The binder covers a largely helical surface of a DUF2384 domain-containing protein from Pseudomonadota, along with neighbouring loops and the C-terminal tail. This surface mixes hydrophobic side chains with charged ones. The binder is a nanobody of 125 residues, whose binding loops are CDR1, CDR2 and CDR3.

Target sequence: MAQAQVAHSYAVVSGFVDSLQEPRTPYISPSRLSKALGVKVANLAELTGVHRNTLRNPSSERLQGRMREMIKAISAVAELTGDLQKAIYWYRNEPIADYGHRTAAELVADGEIEAVLAYIRDLENGARG

Starting nanobody: QVQLVESGGGSVQAGGSLRLSCAASGYTSRLRLMGWFRQAPGKEREGVAALITRLRMPYYADSVKGRFTVSLDNAKNTVYLQMNSLKPEDTALYYCAADTYVSLGFLSPESYLYWGQGTQVTVSA

Predicted structure:
């Protein structure tokens, strides 16, 4: 049960990550990421916290770095929960009371990826007797 | 350590509603997963609903989707199960369960360390 569910979770996350790159390129595709999130490419500027002009250069390290942060947070939740669509919904929409009711997306756009990852890791870590 | 006390069980006619409560006490600040299970006579305990508390992310058994809703009141350390459109098949002893971290298998009893005593729900035709 747990092993089969863990294997399913890895397969779901791996498929998500693989779908976001164009073949034979090291870069995350903003158009593929925006499609996976259900947003327009223009909205990606808000979600990544970059200026709209940065979207004109998809290989920009600033944009790529922020997209990697978004993918990392979404993937961490998807792996933990076994459900990519619920992870995307949470990332975009669920206010986190501990952080002034900002969403995970807002935290990442503000440069707070490590806070988001720590919040998720806290769910995985604990003393079980 | 952690004590869980269910309440709100009772008898209701089919189509009716009940709200179960699970009050957590003790070292509750580390609770991260809370769930509802049920056991009818002659059947194995089955998962009904679960909530990853800090994500407010719910999970439901297929048999109750659209009819049951799990929610959390952090101030009271209380999780609720709102049960609507009740059917005779929902008759069971309902248990609250909790754990201090999240692992896959949210509707599996082996994912939960702490358990309540149960509250009876009886739905008559």
């Amino acid at each position: 049960m747990a092993q089969a569910q863990v294997a399913h979770s890895y397969a779901v996350v791996s498929g998500f990550v693989d779908s976001l790159q164009e073949p034979r390129t090291p870069y995350i595709s903003p158009s593929r990421l925006s499609k996976a999130l259900g947003v327009k490419v223009a909205n990606l500027a808000e979600l990544t916290g970059v200026h709209r002009n940065t979207l004109r250069n998809p290989s920009s390290e600033r944009l790529q770095g922020r997209m990697r942060e978004m993918i990392k947070a979404i993937s961490a939740v998807a792996e933990l929960t076994g459900d990519l669509q619920k992870a995307i919904y949470w990332y975009r929409n669920e206010p986190i009371a501990d952080y002034g009711h900002r969403t995970a997306a807002e935290l990442v756009a503000d440069g707070e990826i490590e806070a988001v990852l720590a919040y998720i890791r806290d769910l995985e870590n604990g003393a079980r007797g | 350590q952690v004590q869980l006390v269910e309440s709100g069980g009772g008898s209701v006619q089919a189509g009716g509603s009940l709200r179960l409560s699970c009050a957590a006490s003790g070292y509750t600040s580390r609770l991260r997963l809370m769930g509802w299970f049920r056991q009818a006579p002659g059947k194995e305990r089955e998962g009904v609903a679960a909530l990853i508390t800090r994500l407010r992310m719910p999970y439901y058994a297929d048999s109750v989707k659209g009819r049951f809703t799990v929610s959390l009141d952090n101030a009271k350390n209380t999780v609720y199960l709102q049960m609507n459109s009740l059917k005779p098949e929902d008759t069971a002893l309902y248990y609250c369960a909790a754990d201090t971290y999240v692992s896959l298998g949210f509707l599996s009893p082996e994912s939960y360390l702490y358990w309540g005593q149960g509250t009876q729900v009886t739905v008559s035709a």

All structures and binding outcomes here are computed, and none comes from an experiment. Residues are numbered sequentially along each chain, not by an antibody scheme. Each step makes one change to the parent, the best design up to that point.

## Step 1: P58G

Q: The binder's P58, in CDR2, makes a backbone hydrogen bond to the target's K86. What does P58G do?

A: Predicted affinity is lower, and the variant cannot be placed reliably on the target. Glycine keeps the backbone atoms but is much more flexible, so proline probably helps hold the loop in shape. The parent stays.

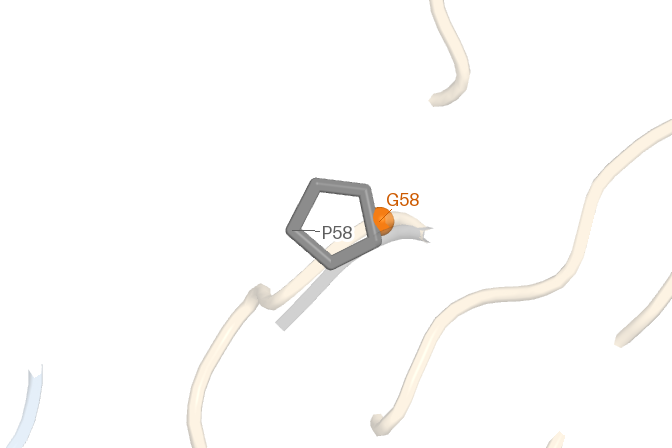
P58G laid onto the parent's pose, with no target residue near enough to draw; close-ups show the old side chain in gray, the new in orange and target residues in blue. In every panel, a dashed line is a polar contact in that particular model; only those that persist from model to model count as bonds in the text.

## Step 2: Y59G

Q: In CDR2, Y59 lies against the target's K86 and hydrogen-bonds to the backbone of target T81. How does Y59G fare?

A: It scores far below the parent and is dropped. Its binding position is uncertain. Removing the whole side chain likely leaves a gap beside the hydrocarbon stem of K86.

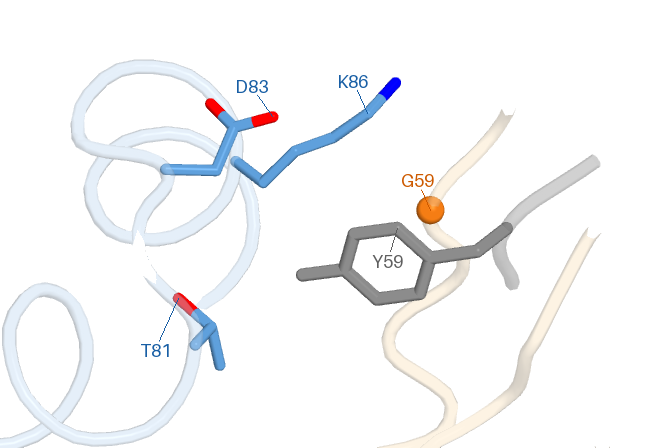
Y59G with target residues T81, D83 and K86.

## Step 3: Y101F

Q: Y101, in CDR3, rests on the target's E124, G126 and R128 and hydrogen-bonds to R128. What follows from Y101F, which removes the hydroxyl?

A: Predicted affinity is much lower, so the parent stands. No dependable model of the complex emerges. A purely hydrophobic ring may be a poor match for this polar, charged tail of the target.

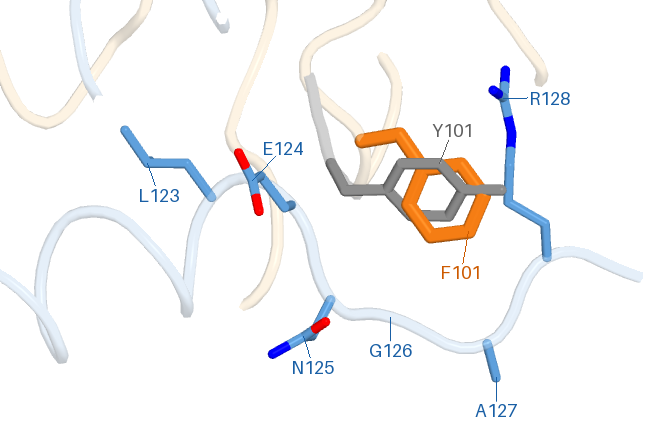
Y101F overlaid on the parent's pose, beside target residues L123 through R128.

## Step 4: V102L

Q: V102, in CDR3, touches the target's L80 and L123 and forms a backbone-to-backbone hydrogen bond with L123. How does V102L compare?

A: The variant scores far below the parent and is set aside. The model cannot settle on how it binds. Leucine is still hydrophobic but longer, which suggests there is little spare room by the two target leucines.

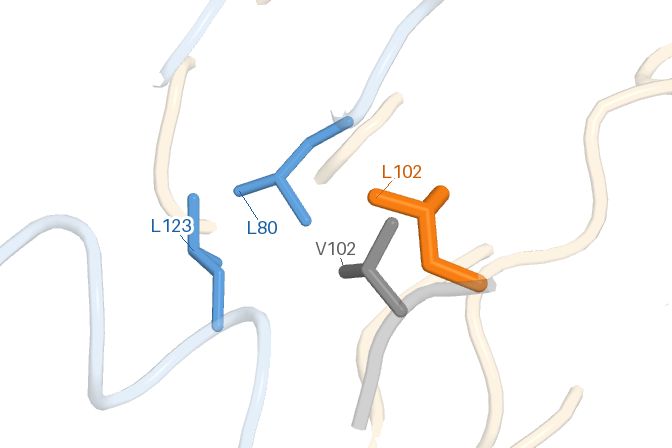
V102L with target residues L80 and L123.

## Step 5: L104S

Q: The CDR3 residue L104 packs against the target's Q5, V6 and T81. What happens with L104S?

A: Predicted affinity falls sharply, and leucine is retained. With no trustworthy pose, the reason is an inference: small, polar serine probably cannot provide the nonpolar cover this patch favors.

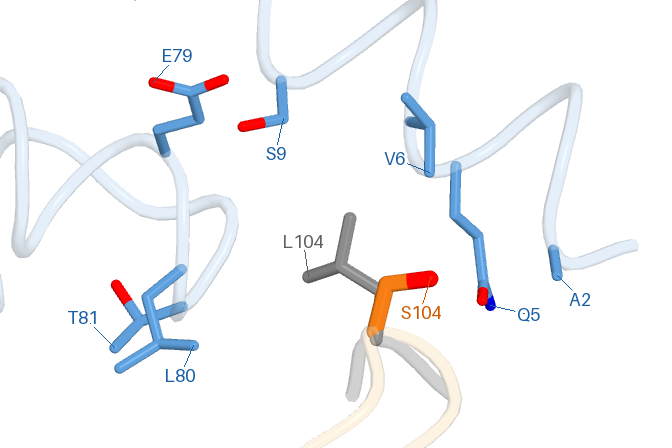
L104S laid onto the parent's pose, with nearby target residues including Q5, V6 and T81.

## Step 6: R54G

Q: R54, in CDR2, forms salt bridges with the target's D98 and D122, lies against its Y119 and L123, and makes a backbone hydrogen bond to Y119. Where does R54G land?

A: It scores below the parent and goes no further. Its placement is unclear. Glycine offers neither a positive charge for the aspartates nor a side chain for packing, and either loss could matter.

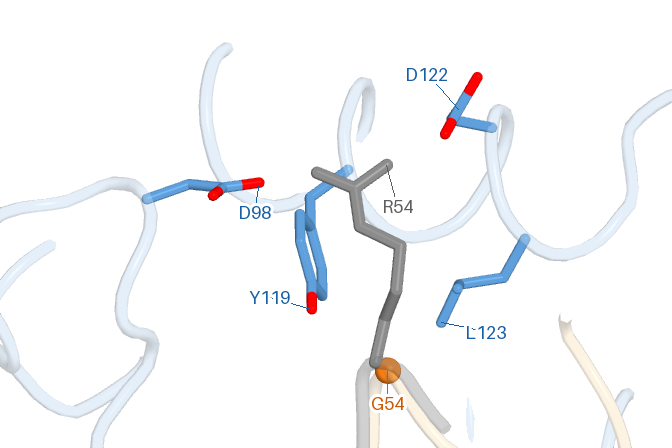
R54G with target residues D98, Y119, D122 and L123.

## Step 7: Y59M

Q: Y59 contacts the target's K86 and bonds to the T81 backbone. What is the effect of Y59M?

A: Predicted affinity is about the same, and the parent is kept. Methionine still leans on K86 but makes no hydrogen bond to T81. Elsewhere, binder R30 loses its salt bridge with target D122, and binder I52 loses contact with T81. Given the glycine result, nonpolar bulk at 59 seems more important than the hydrogen bond.

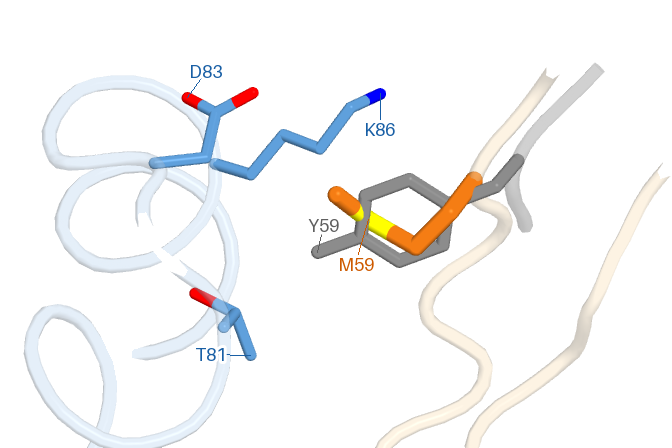
Y59M with target residues T81, D83 and K86.

## Step 8: L55M

Q: L55, in CDR2, sits against the target's W90 and L123. How does L55M do?

A: It scores well below the parent, a large drop, and is discarded. The bound arrangement is unresolved. Methionine is similar in size but unbranched and more flexible, so this hydrophobic spot may depend on leucine's particular shape.

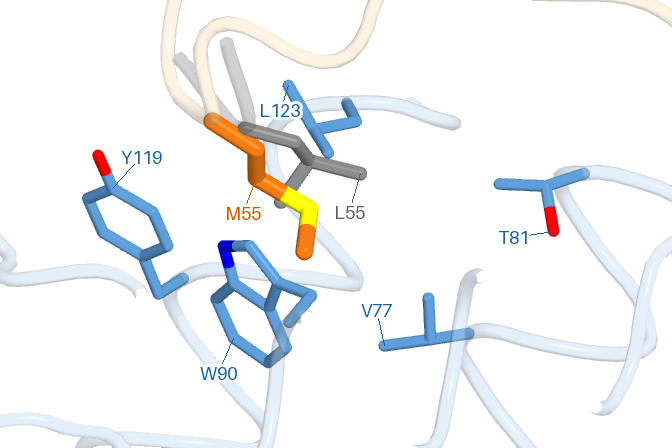
L55M overlaid on the parent's pose, with target residues V77, T81, W90, Y119 and L123.

## Step 9: Y101K

Q: Y101 lies along the target's E124, G126 and R128, with a hydrogen bond to R128. What does Y101K bring?

A: Predicted affinity is higher, and this variant becomes the parent. The tyrosine's contacts are gone, K101 sits near the like-charged R128, and binder R30 loses its salt bridge with target D122. These contacts do not explain the gain. Tyrosine and lysine both have a polar tip that phenylalanine lacks, which may suit these surroundings.

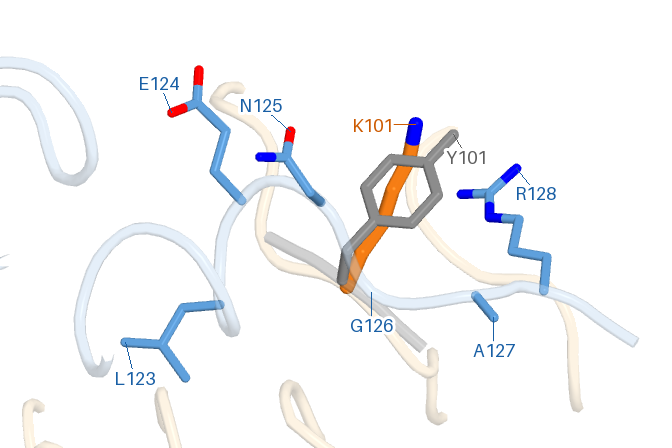
Y101K with target residues L123 through R128.

## Step 10: V102M

Q: V102 nestles against the target's L80 and L123 and pairs with the L123 backbone. What comes of V102M?

A: The result is a far lower predicted affinity, so valine remains. No reliable binding mode is found. Both longer side chains have now scored poorly, suggesting that this space suits a short, branched residue, which may also steady the backbone pairing.

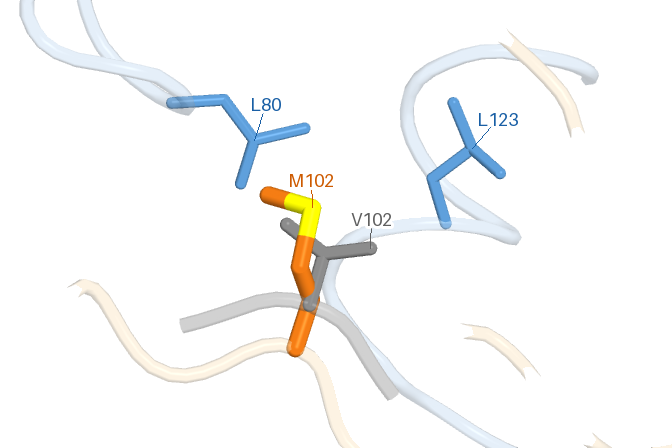
V102M with target residues L80 and L123.

## Step 11: L55N

Q: L55 touches the target's W90 and L123. How does L55N compare with the parent?

A: It scores far below and is not carried forward. Its position on the target is again in doubt. Asparagine branches like leucine but is polar, while methionine is nonpolar but differently shaped. The site appears to need both the shape and the hydrophobicity.

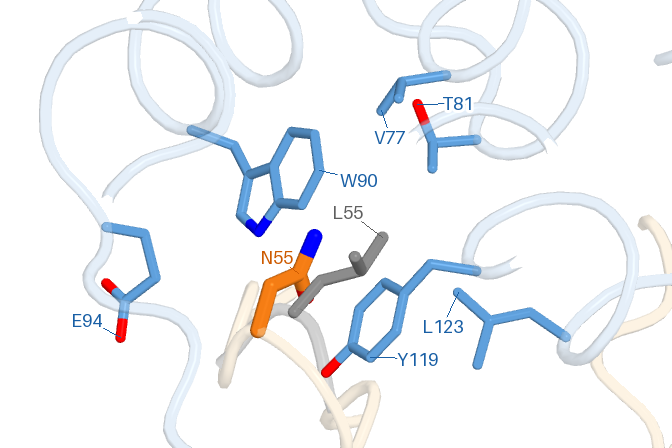
L55N laid onto the parent's pose, with nearby target residues including W90 and L123.

## Step 12: T100S

Q: In the current parent, T100 of CDR3 hydrogen-bonds to the backbone of the target's A127. What does T100S do?

A: It scores roughly level with the parent, which stays. Serine makes the same hydrogen bond, so threonine's extra methyl group appears to contribute little.

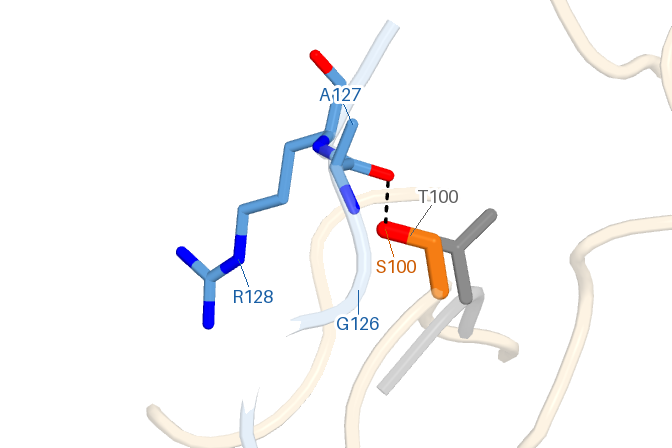
T100S with target residues G126, A127 and R128.

## Step 13: S111N

Q: S111, in CDR3, made a backbone hydrogen bond to the target's R128 in the starting design, but only grazes it in the current parent. How does S111N fare?

A: The variant scores above the parent and replaces it, giving Y101K/S111N. N111 has no persistent contact with the target, so the interface offers no direct explanation. An effect on the shape of CDR3 is possible.

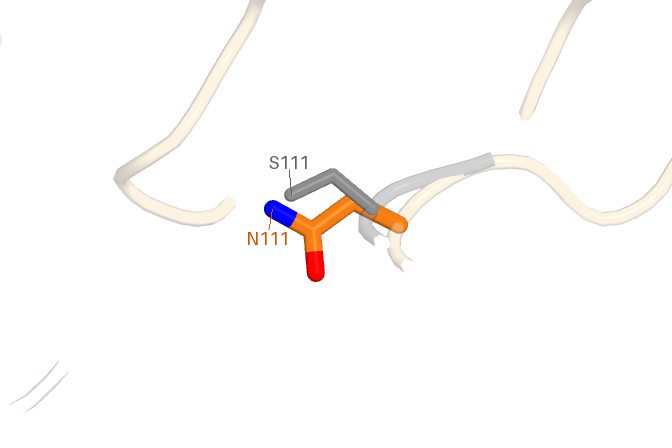
S111N, with no target residue close enough to be drawn.

## Step 14: R54Y

Q: R54 now forms a salt bridge with the target's D98, packs against Y119 and L123, and bonds to Y119 through the backbone. What happens with R54Y?

A: Predicted affinity is far lower, and arginine is kept. Tyrosine preserves the packing and the backbone hydrogen bond but loses the salt bridge. Together with the glycine result, this points to positive charge as the likely need near D98, though the bulky ring may add a cost of its own.

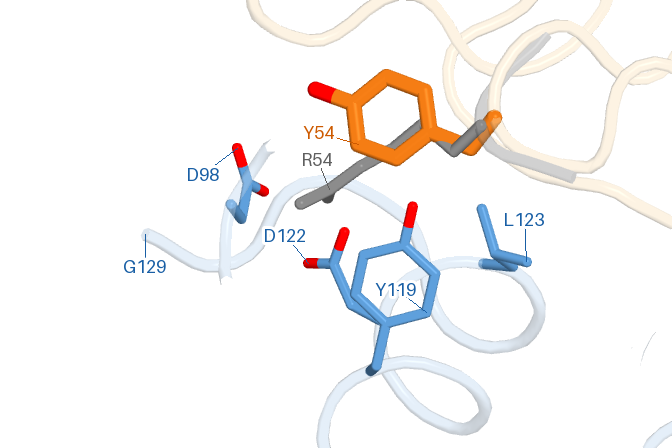
R54Y with target residues D98, Y119, D122, L123 and G129.

## Step 15: Y59F

Q: Y59 still rests on the target's K86 and hydrogen-bonds to the T81 backbone. Where does Y59F land?

A: It scores above the parent, making Y59F/Y101K/S111N the new one. F59 keeps the K86 contact and gives up the hydrogen bond. Across the glycine, methionine and phenylalanine variants, packing seems to be what counts. The hydroxyl's bond may not repay the cost of taking it out of water.

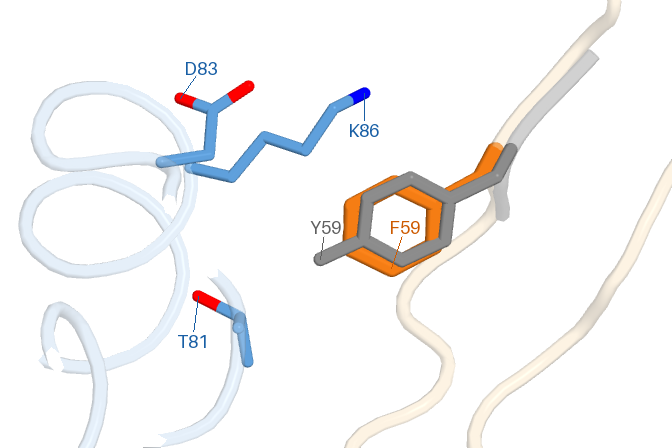
Y59F with target residues T81, D83 and K86.

## Step 16: L104P

Q: L104 covers the target's Q5, V6 and T81. What is the result of L104P?

A: Predicted affinity is essentially unchanged, and the parent keeps its leucine. Proline retains only the contact with Q5. Since serine fared so much worse, the full set of contacts may matter less than nonpolar character, or proline's rigidity may offset the lost packing.

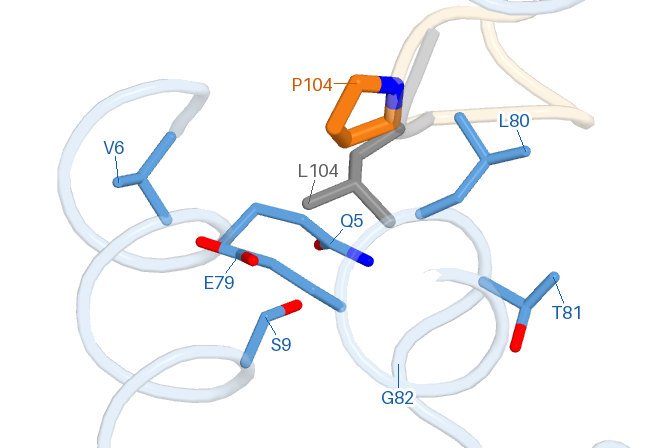
L104P with nearby target residues including Q5, V6 and T81.

## The final design

The best design overall is Y59F/Y101K/S111N. It scores far above the starting nanobody, and its interface is modelled with confidence.

Final sequence: QVQLVESGGGSVQAGGSLRLSCAASGYTSRLRLMGWFRQAPGKEREGVAALITRLRMPFYADSVKGRFTVSLDNAKNTVYLQMNSLKPEDTALYYCAADTKVSLGFLSPENYLYWGQGTQVTVSA

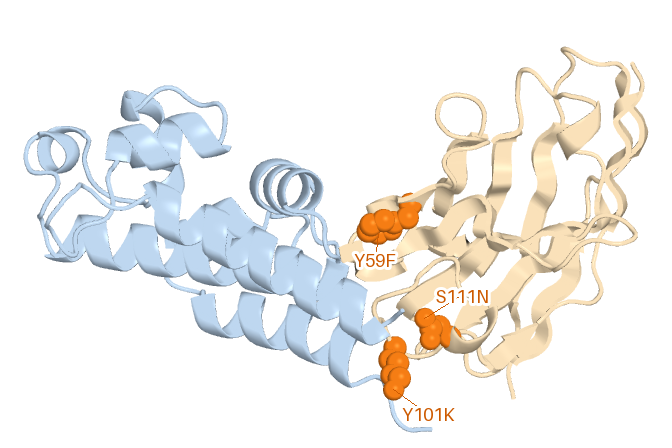
The final complex, with the target in pale blue, the binder in pale orange and the side chains that differ from the start as orange spheres.

## What this target wants

The predictions favor closely fitted hydrophobic side chains around the target's L80, W90 and L123: leucine at binder position 55 and valine at 102. They also favor arginine at 54, facing target D98, proline at 58, and a large nonpolar residue at 59 against target K86, with phenylalanine the best of those tried. Position 104, near target Q5, accepts leucine or proline. Binder R32, R56, M57, G105 and F106 also make modelled contacts but are untested.

Near the target's tail, the predictions favor lysine at 101 and asparagine at 111, for reasons the contacts leave open, and accept threonine or serine at 100. They weigh against longer side chains at 102, methionine or asparagine at 55, glycine at 58 or 59, removing the charge at 54, phenylalanine at 101 and serine at 104.